Engineer: The target is the type II antifreeze protein from Agonidae: HHHHHHALVCPAGWTLHGQRCFYSEATAMTWDLAEANCVNKGGHLASIHSLEEQLYIKDIVAGIVWIGGSACKVAGAWSWTDGTPVDYRTWCPTKPNDILSDCCMQMTAAVDKCWDDLPCPASHASICAKAAI

The starting antibody Fv, numbered sequentially along each chain, is: VH: EVKLVESGGGLGQPGGSLRLSCATSGFTLSRAWMNWARQPPGKALEWLGFIVQSEDSVTTEYSASVKGRFTISRDNSQGILYLQMNTLRAEDSATYYCARGESFGLAYWGQGTSVTVSS VL: DVLMTQTPLSLPVSLGDQASISCRFSQSLLTPFAIQRLEWYLQKSGQSPKLLIYKASNRASGVPDRFSGSGSGTDFTLKISRVEAEDLGVYYCFQSFSAHFTFGGGTKLEIK

Co-folded model of the target and the binder:
């Protein structure tokens, strides 16, 4: 049994965690512009797939940040902008609660940085992710 | 039931000020995406700006036509949205509407309040 | 700001006619997540605007299926398959892609 691994690397300004690179974007912008910014950098707003990833991202961001969750295509149907499965969830208590008003996902400023749904025009910092190479 | 009622319109003087109010009910104003728009007599609708809040972060945005002269604010405890209109001009004469946005679209509108700025 | 052109400015019809209204924009309204940030509103005489269509093609609650929206990117169309008296008024397209939102110039749908 033989593994072929090349050393995983991230571009300058990005940090490696597992198989992905993460970039903390401190410039506040709308959710749509934040996704556009991450796409321009070769990635997407970050998806989160485990408690381990949640804790890692929590440690590298500050305050409220946009993440890649959206119910904007179909009300009540959350998906990640990068197309990965929604296989982990850590919503704040009672969330999501207003599908028609709030279809964009953020990590809150709460201690555990649980997730909240918000109006997409709100301006926040964000976290991008892309595959490491 | 969502309800929006504008008030505070009337006559203004060039260079003067007016403050419009939008009384809201049937939703939590502090979580709402709120917009102002206007319509001069016989002319098209014009979007003016919005205010939206996420926890302790507030975002406002304004059209170029009013930026620096108009300010959107709110009193969440009373459920009132405000439009402070300073440095009034004749072209500010219009019916002013508040509207609540949803993720897509301004789904709820008030009936409007009329502002006339004498020349 | 996003520049836009809404046509026609006036659209005289007979009841039962098909109607078609167009908006064109200087920039694409398609977000990177493939959402069209384009809406249509109707303002009947003496009334506040009413949302008809969001995301270019989705009917708002209570909007009859004779209304349909189409288009992508920069070019969008609102169609009414069979105009009824309650449909008369001024129609506006609206972009919500940039933070500086804009309404089109309006199309007055009226009896010829």
């Amino acid at each position: 049994h033989h593994h072929h691994h090349h050393a995983l690397v991230c571009p300058a300004g990005w940090t490696l965690h597992g198989q992905r690179c993460f970039y903390s974007e401190a410039t506040a912008m709308t959710w749509d512009l934040a996704e556009a910014n991450c796409v321009n950098k070769g990635g997407h707003l970050a998806s989160i797939h485990s408690l381990e990833e949640q804790l890692y991202i929590k440690d590298i961001v500050a305050g409220i940040v946009w993440i890649g969750g959206s119910a904007c295509k179909v009300a009540g149907a959350w998906s990640w902008t990068d197309g990965t499965p929604v296989d982990y969830r850590t919503w704040c208590p009672t969330k999501p609660n207003d599908i028609l008003s709030d279809c964009c996902m953020q990590m809150t400023a709460a201690v555990d940085k649980c997730w909240d749904d918000l109006p997409c025009p709100a301006s926040h910092a964000s976290i991008c992710a892309k595959a490491a190479i | 039931e969502v309800k929006l009622v504008e008030s505070g319109g009337g006559l203004g003087q060039p260079g003067g000020s007016l403050r419009l109010s939008c009384a809201t009910s049937g939703f939590t104003l502090s979580r709402a995406w709120m917009n102002w728009a206007r319509q001069p007599p016989g002319k098209a609708l014009e979007w003016l700006g919005f205010i939206v809040q996420s926890e302790d972060s507030v975002t406002t945005e304004y059209s170029a036509s009013v930026k620096g002269r108009f300010t959107i604010s709110r009193d969440n405890s009373q459920g009132i949205l405000y439009l402070q209109m300073n440095t009034l001009r004749a072209e500010d004469s219009a019916t002013y509407y508040c509207a609540r946005g949803e993720s897509f679209g301004l789904a709820y509108w008030g009936q409007g309040t009329s502002v006339t700025v004498s020349s | 700001d996003v520049l836009m052109t809404q046509t026609p400015l006036s659209l005289p019809v007979s009841l039962g006619d098909q109607a078609s209204i167009s908006c064109r924009f200087s920039q694409s309204l398609l977000t990177p997540f493939a959402i069209q940030r384009l809406e249509w509103y109707l303002q009947k005489s003496g009334q506040s605007p009413k949302l008809l269509i969001y995301k270019a093609s989705n009917r708002a609650s209570g909007v009859p299926d004779r209304f349909s929206g189409s288009g992508s990117g920069t070019d969008f169309t609102l169609k009414i398959s069979r105009v009824e008296a309650e449909d008369l008024g001024v129609y506006y397209c609206f972009q919500s892609f940039s933070a500086h939102f804009t309404f089109g110039g309006g199309t007055k749908l009226e009896i010829k």

Analyst: All structures and binding outcomes here come from computational prediction, not from experiment.

Engineer: What happens with VH E55W and T59H plus VL F33E and K55Q?

Analyst: VH E55 sits near the target's like-charged D116, and VH T59 hydrogen-bonds to the target's S123 backbone. VL F33 rests against target W31, S70, K73 and T81, while VL K55 bonds to the target backbone at C72 and K73. The mutant is predicted to bind far worse, with no reliable pose. Putting a charge beside that tryptophan may contribute.

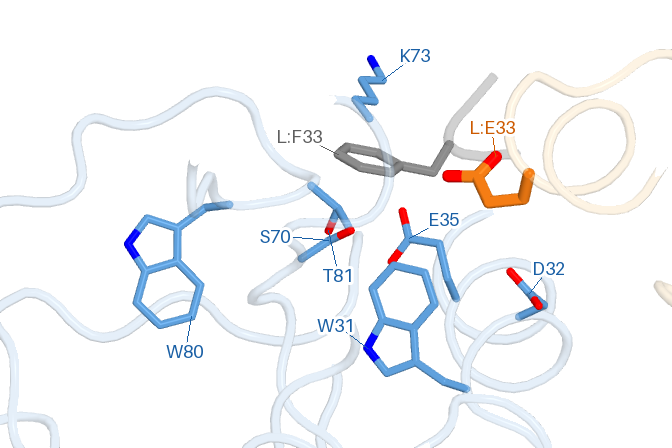
VL F33E overlaid on the earlier pose near target W31 and K73, with the old side chain gray, the new orange and the target blue. Here and below, any dashes link polar atoms that lie close in one sampled model; the text counts only contacts that most of the models share.

Engineer: What about VH S54L and S103D with VL F33H?

Analyst: VH S54 hydrogen-bonds to target Q106 and H124. VH S103 bonds to the backbone of target L100 and S101 and touches C103, while VL F33 covers target W31. Predicted binding is much worse, and the placement is uncertain. Leucine cannot make serine's side-chain bonds, and aspartate may be repelled by backbone carbonyls.

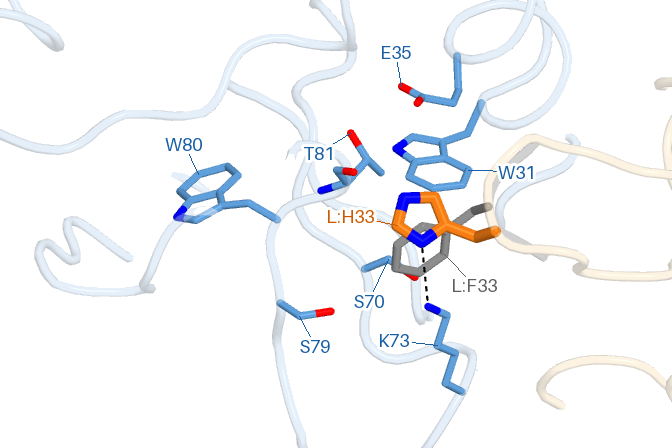
VL F33H near target W31, S70 and T81.

Engineer: And VH S54V, E55R, T59Q and E102D?

Analyst: The first three face target Q106 and H124, D116, and S123 respectively; VH E102 grazes target L100. Together they are predicted to be harmful. VH R55 gains a salt bridge to target D116, and VH Q59 keeps the backbone bond, but VH V54 cannot make the serine's bonds, which may outweigh that gain.

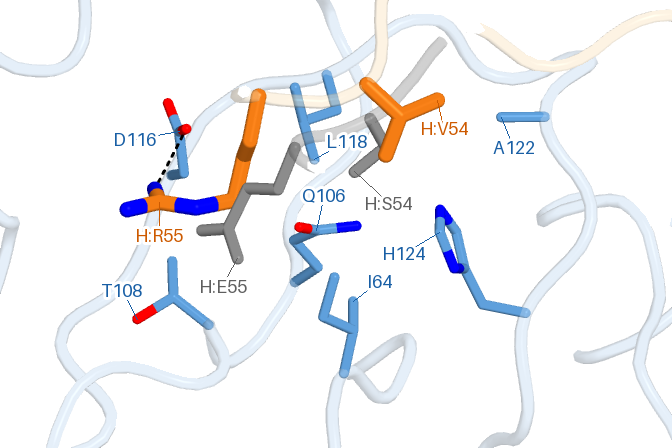
VH E55R and S54V near target Q106, D116 and H124.

Engineer: How does VH R100T fare with VL P32L, F33Y and R37S?

Analyst: VH R100 brushes target S101. VL P32 touches target A36, VL F33 lies on target W31, and VL R37 forms a salt bridge with target D32. This mutant is predicted to bind far worse and has no dependable pose. Losing the bridge is one plausible cause.

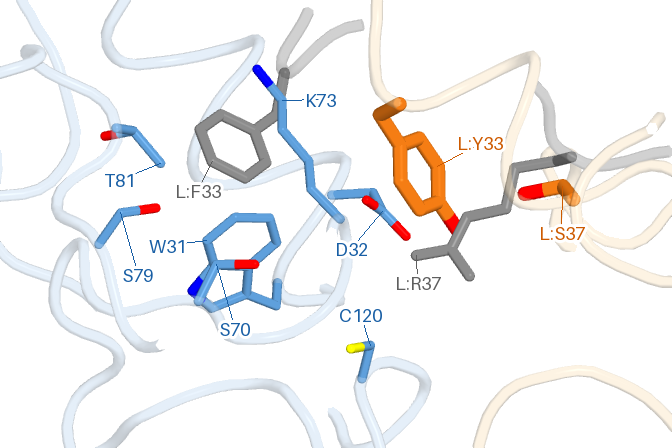
VL F33Y and R37S overlaid on the earlier pose near target W31 and D32.

Engineer: What do VH E55Y and S103Q do with VL T31H?

Analyst: VH E55 neighbors target D116, VH S103 bonds to target L100 and S101, and VL T31 skims target D32. The set is predicted to be harmless, with binding about unchanged. VH Y55 nestles against target C92, P93, A110, C114 and D116, and VL H31 reaches target E35. These gains may offset the bonds that VH Q103 loses.

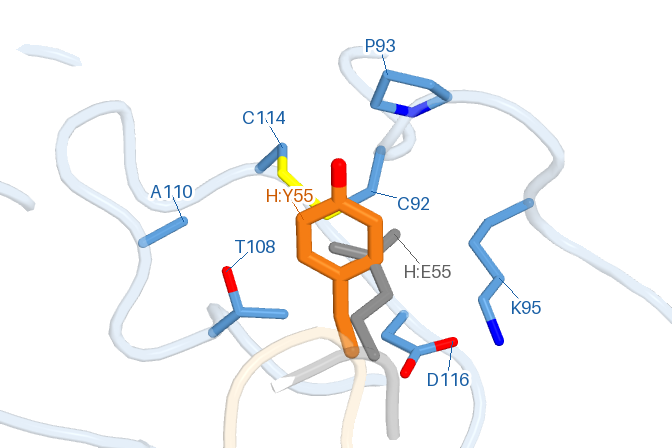
VH E55Y near target C92, P93 and D116, with the old binder overlaid on the new pose.

Engineer: Suppose we combine VH R31T and R100T with VL I35L and R37N?

Analyst: VH R31 pairs with target D102, though near the positive K95, and VH R100 brushes target S101. VL I35 contacts target C72 and K73, and VL R37 pairs with target D32. The combination is predicted to be very harmful, leaving no trustworthy pose. Removing salt bridges from both chains probably matters.

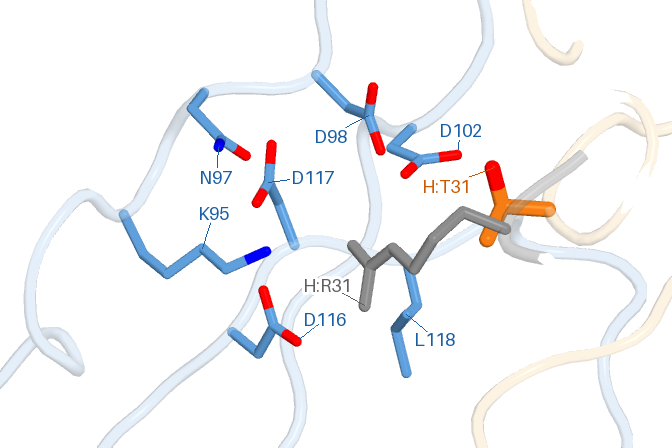
VH R31T near target K95, D102 and D116.

Engineer: What of VH V52L, R100L and S103T with VL I35L?

Analyst: VH V52 touches target P119 and A122, VH R100 and S103 face the target loop around S101, and VL I35 meets target C72 and K73. The mutant is predicted to bind worse. VH L100 gains contact with target L100, but VH L52 loses target P119, VH T103 loses the backbone bonds, and VL L35 disengages. Even similar side chains apparently fit differently.

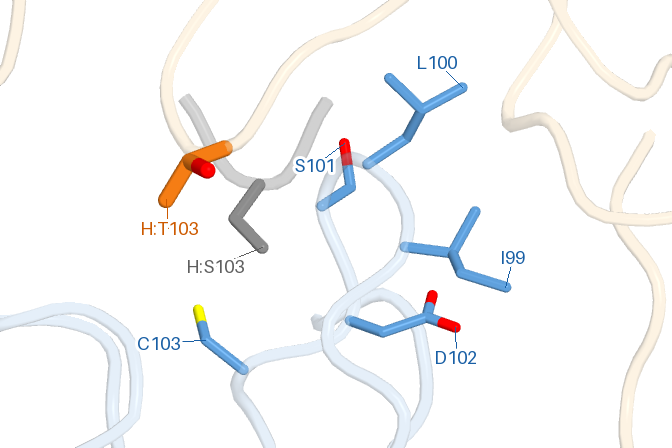
VH S103T near target L100, S101 and C103.

Engineer: And VH V52I and S103W with VL T31S and I35S?

Analyst: VH V52 lies on target P119 and A122, and VH S103 bonds to target L100 and S101. VL T31 skims target D32; VL I35 contacts target C72 and K73. These mutations are predicted to be harmful. VH I52 adds target P121, and VH W103 reaches target C72 and A75 but loses the S101 bond. Neither VL serine holds a contact, so the losses may outweigh the added packing.

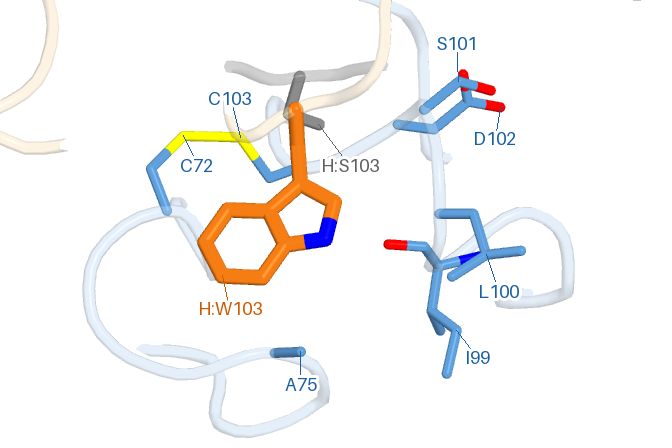
VH S103W near target C72, A75 and L100.

Engineer: How about VH T59Y with VL P32V and R37G?

Analyst: The original residues engage target S123, A36 and D32 respectively. Binding is predicted to be far worse, with no clear docking position. The D32 bridge is gone again, though tyrosine's bulk or the loop's lost proline could also matter.

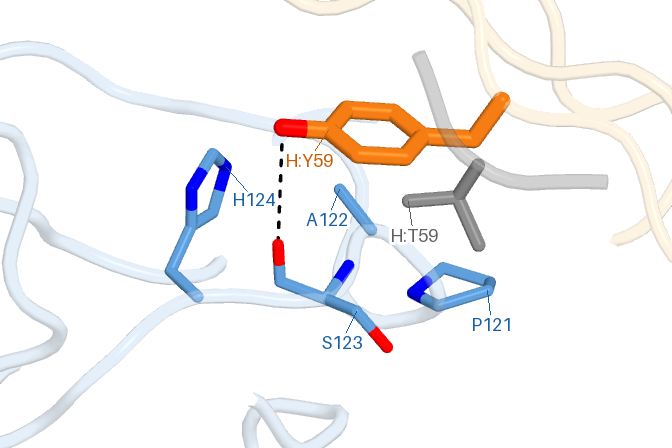
VH T59Y near target A122, S123 and H124.

Engineer: What follows from VH V52I, T59S and R100H with VL F33L?

Analyst: VH V52 touches target P119 and A122, VH T59 bonds to target S123, VH R100 brushes target S101, and VL F33 covers target W31 and its surroundings. The mutant is predicted to bind about as well as the reference. VH I52 adds target P121, VH S59 keeps the bond, VH H100 makes no lasting contact, and VH E55 now pairs with target K95. VL L33 retains only target W31, suggesting that hydrophobic contact there can suffice.

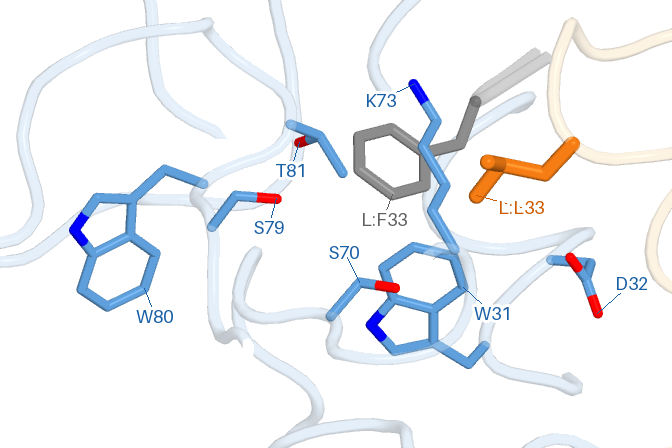
VL F33L near target W31, S70 and T81.

Engineer: What about VH S30D, E102R and F104S with VL Q36Y?

Analyst: VH E102 grazes target L100, and the others have no persistent contact. This mutant is predicted to bind better and becomes the reference. VH R102 lies along target L100 and hydrogen-bonds to S101, while VL Y36 rests on target C72 and K73. VH D30 still makes no contact, and VH S104 only skims target L100. The arginine's reach and tyrosine's ring probably help, though neither is tested alone.

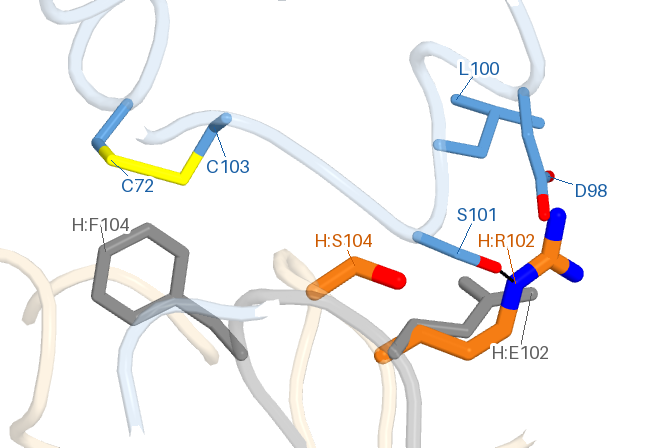
VH E102R and F104S near target L100 and S101.

Engineer: From there, what do VH R102D and S103V do with VL F97L and A99S?

Analyst: VH R102 bonds to target S101, and VH S103 to the target's L100 backbone. VL F97 and A99 lightly touch target L33, the former also target D32. The predicted effect is severely harmful. VH D102 hardly reaches target L100, VH V103 packs without hydrogen bonds, and both VL contacts fade. A weakened CDR-H3 grip is the likely explanation.

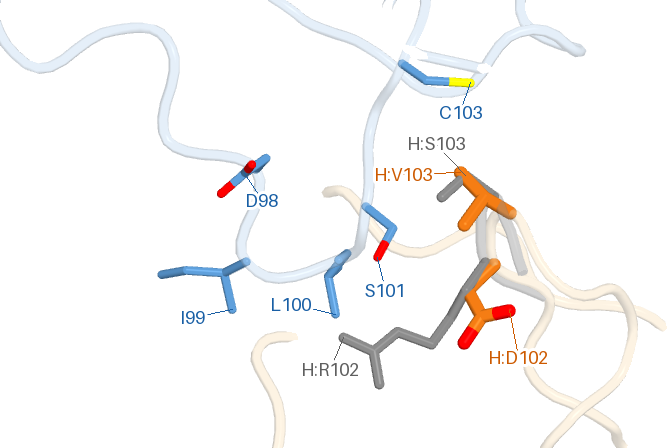
VH S103V and R102D near target L100, S101 and C103.

Engineer: And VH F50M with VL L30V, F33Y and F101V?

Analyst: VH F50 contacts target P121, which VL F101 just grazes. VL L30 touches target A36, and VL F33 touches target W31 and T81. The changes are predicted to be harmless, with no real gain. VH M50, VL V30 and VL Y33 preserve their contacts, and the tyrosine adds target S70. That suggests its companions drove the earlier loss with VL F33Y.

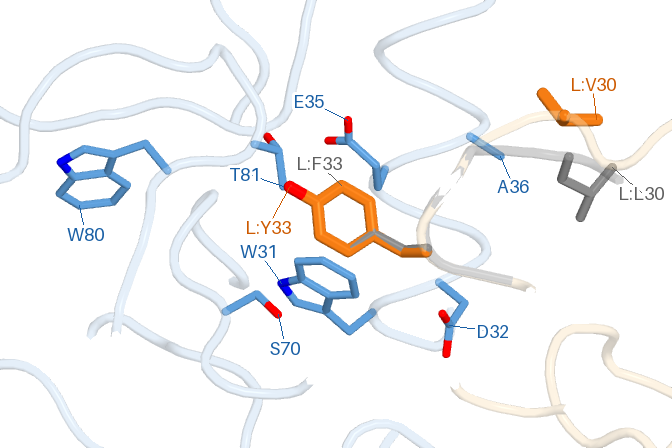
VL F33Y and L30V near target W31, A36 and T81.

Engineer: How do VH E55L and S103M fare with VL Y36Q and K55W?

Analyst: VH E55 now touches target I64 and T108 and bonds to the A109 backbone. VH S103 bonds to target L100. VL Y36 rests on target C72 and K73, and VL K55 bonds to target C72. The mutant is predicted to bind worse. The pose shifts, VL Q36 disengages, and the other replacements pack without hydrogen bonding. VH S54 also loses target H124. Hydrophobic contact seems a poor substitute for these bonds.

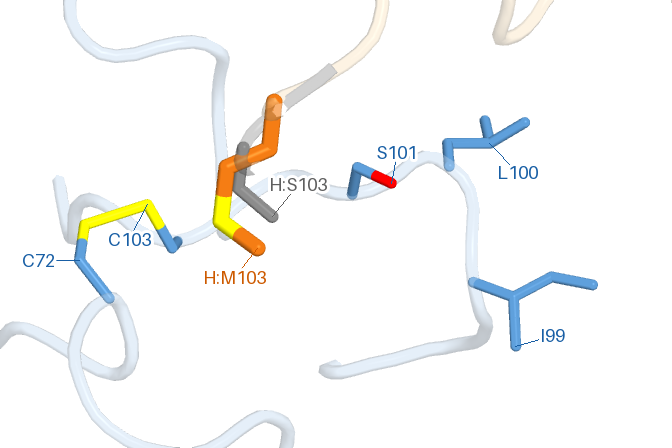
VH S103M near target L100, S101 and C103.

Engineer: What happens with VH S103N plus VL Y36D and A99P?

Analyst: VH S103 bonds to the target's L100 backbone, VL Y36 lies on target C72 and K73, and VL A99 skims target L33. The combination is predicted to be helpful and becomes the reference. VH N103 bonds to the backbone of target I99 and L100, as suits a short amide. VL D36 forms a salt bridge with target K73, and VL P99 fits against target T30 and L33. Any of these could contribute.

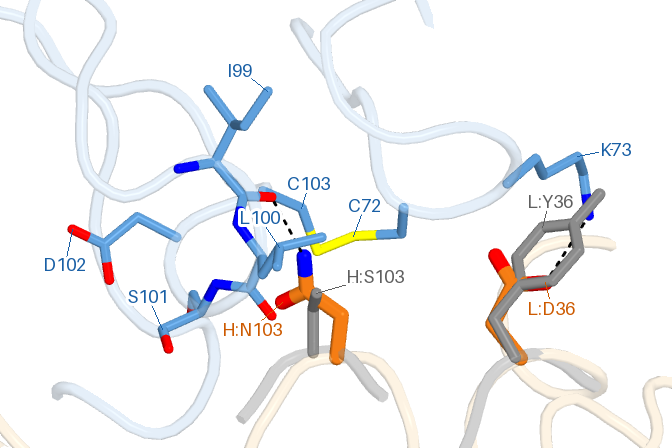
VH S103N and VL Y36D near target K73, I99 and L100.

Engineer: And VL F33D, I35Y, R37V and S96I?

Analyst: VL F33 touches target W31, K73 and T81, and VL I35 brushes target K73. VL R37 pairs with target D32, which VL S96 grazes. The mutant is predicted to bind far worse, without a credible pose. It removes both the ring and the salt bridge, probably undermining CDR-L1's hold.

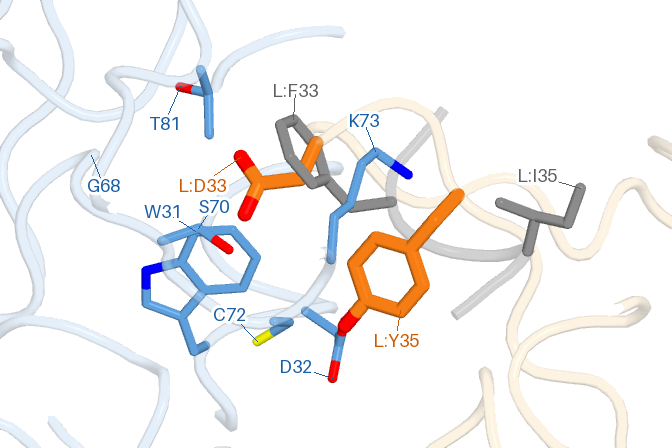
VL F33D and I35Y overlaid on the earlier pose near target W31 and K73.

Engineer: Which design is best overall?

Analyst: The one carrying VH S30D, E102R, S103N and F104S with VL Q36D and A99P. It is predicted to bind far better than the start, with a confidently modelled interface: VH: EVKLVESGGGLGQPGGSLRLSCATSGFTLDRAWMNWARQPPGKALEWLGFIVQSEDSVTTEYSASVKGRFTISRDNSQGILYLQMNTLRAEDSATYYCARGRNSGLAYWGQGTSVTVSS VL: DVLMTQTPLSLPVSLGDQASISCRFSQSLLTPFAIDRLEWYLQKSGQSPKLLIYKASNRASGVPDRFSGSGSGTDFTLKISRVEAEDLGVYYCFQSFSPHFTFGGGTKLEIK

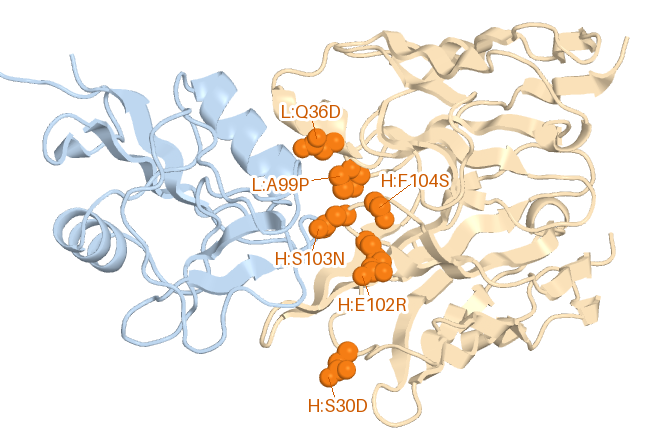
The final complex, with the target pale blue, the binder pale orange and side chains changed from the start as orange spheres.

Engineer: So what does this target want?

Analyst: The predictions favor VL R37 opposite target D32, an aromatic or leucine at VL 33 over target W31, and VL P99 against target T30 and L33. Target K73 suits VL D36 at its charged tip and VL K55 at its backbone.

The target's I99 to C103 loop suits hydrogen-bond donors, VH R102 and N103. Its P119 to A122 stretch takes hydrophobic VH W33, F50 and V52, with small polar VH S54 and T59 bonding to target H124 and S123. VH R31 supplies a salt bridge, finally to target D116.

The predictions argue against replacing VL R37, making VL 33 acidic, or putting hydrophobic residues at VH 54 or 103. Every mutant changes several positions, so each preference remains an inference.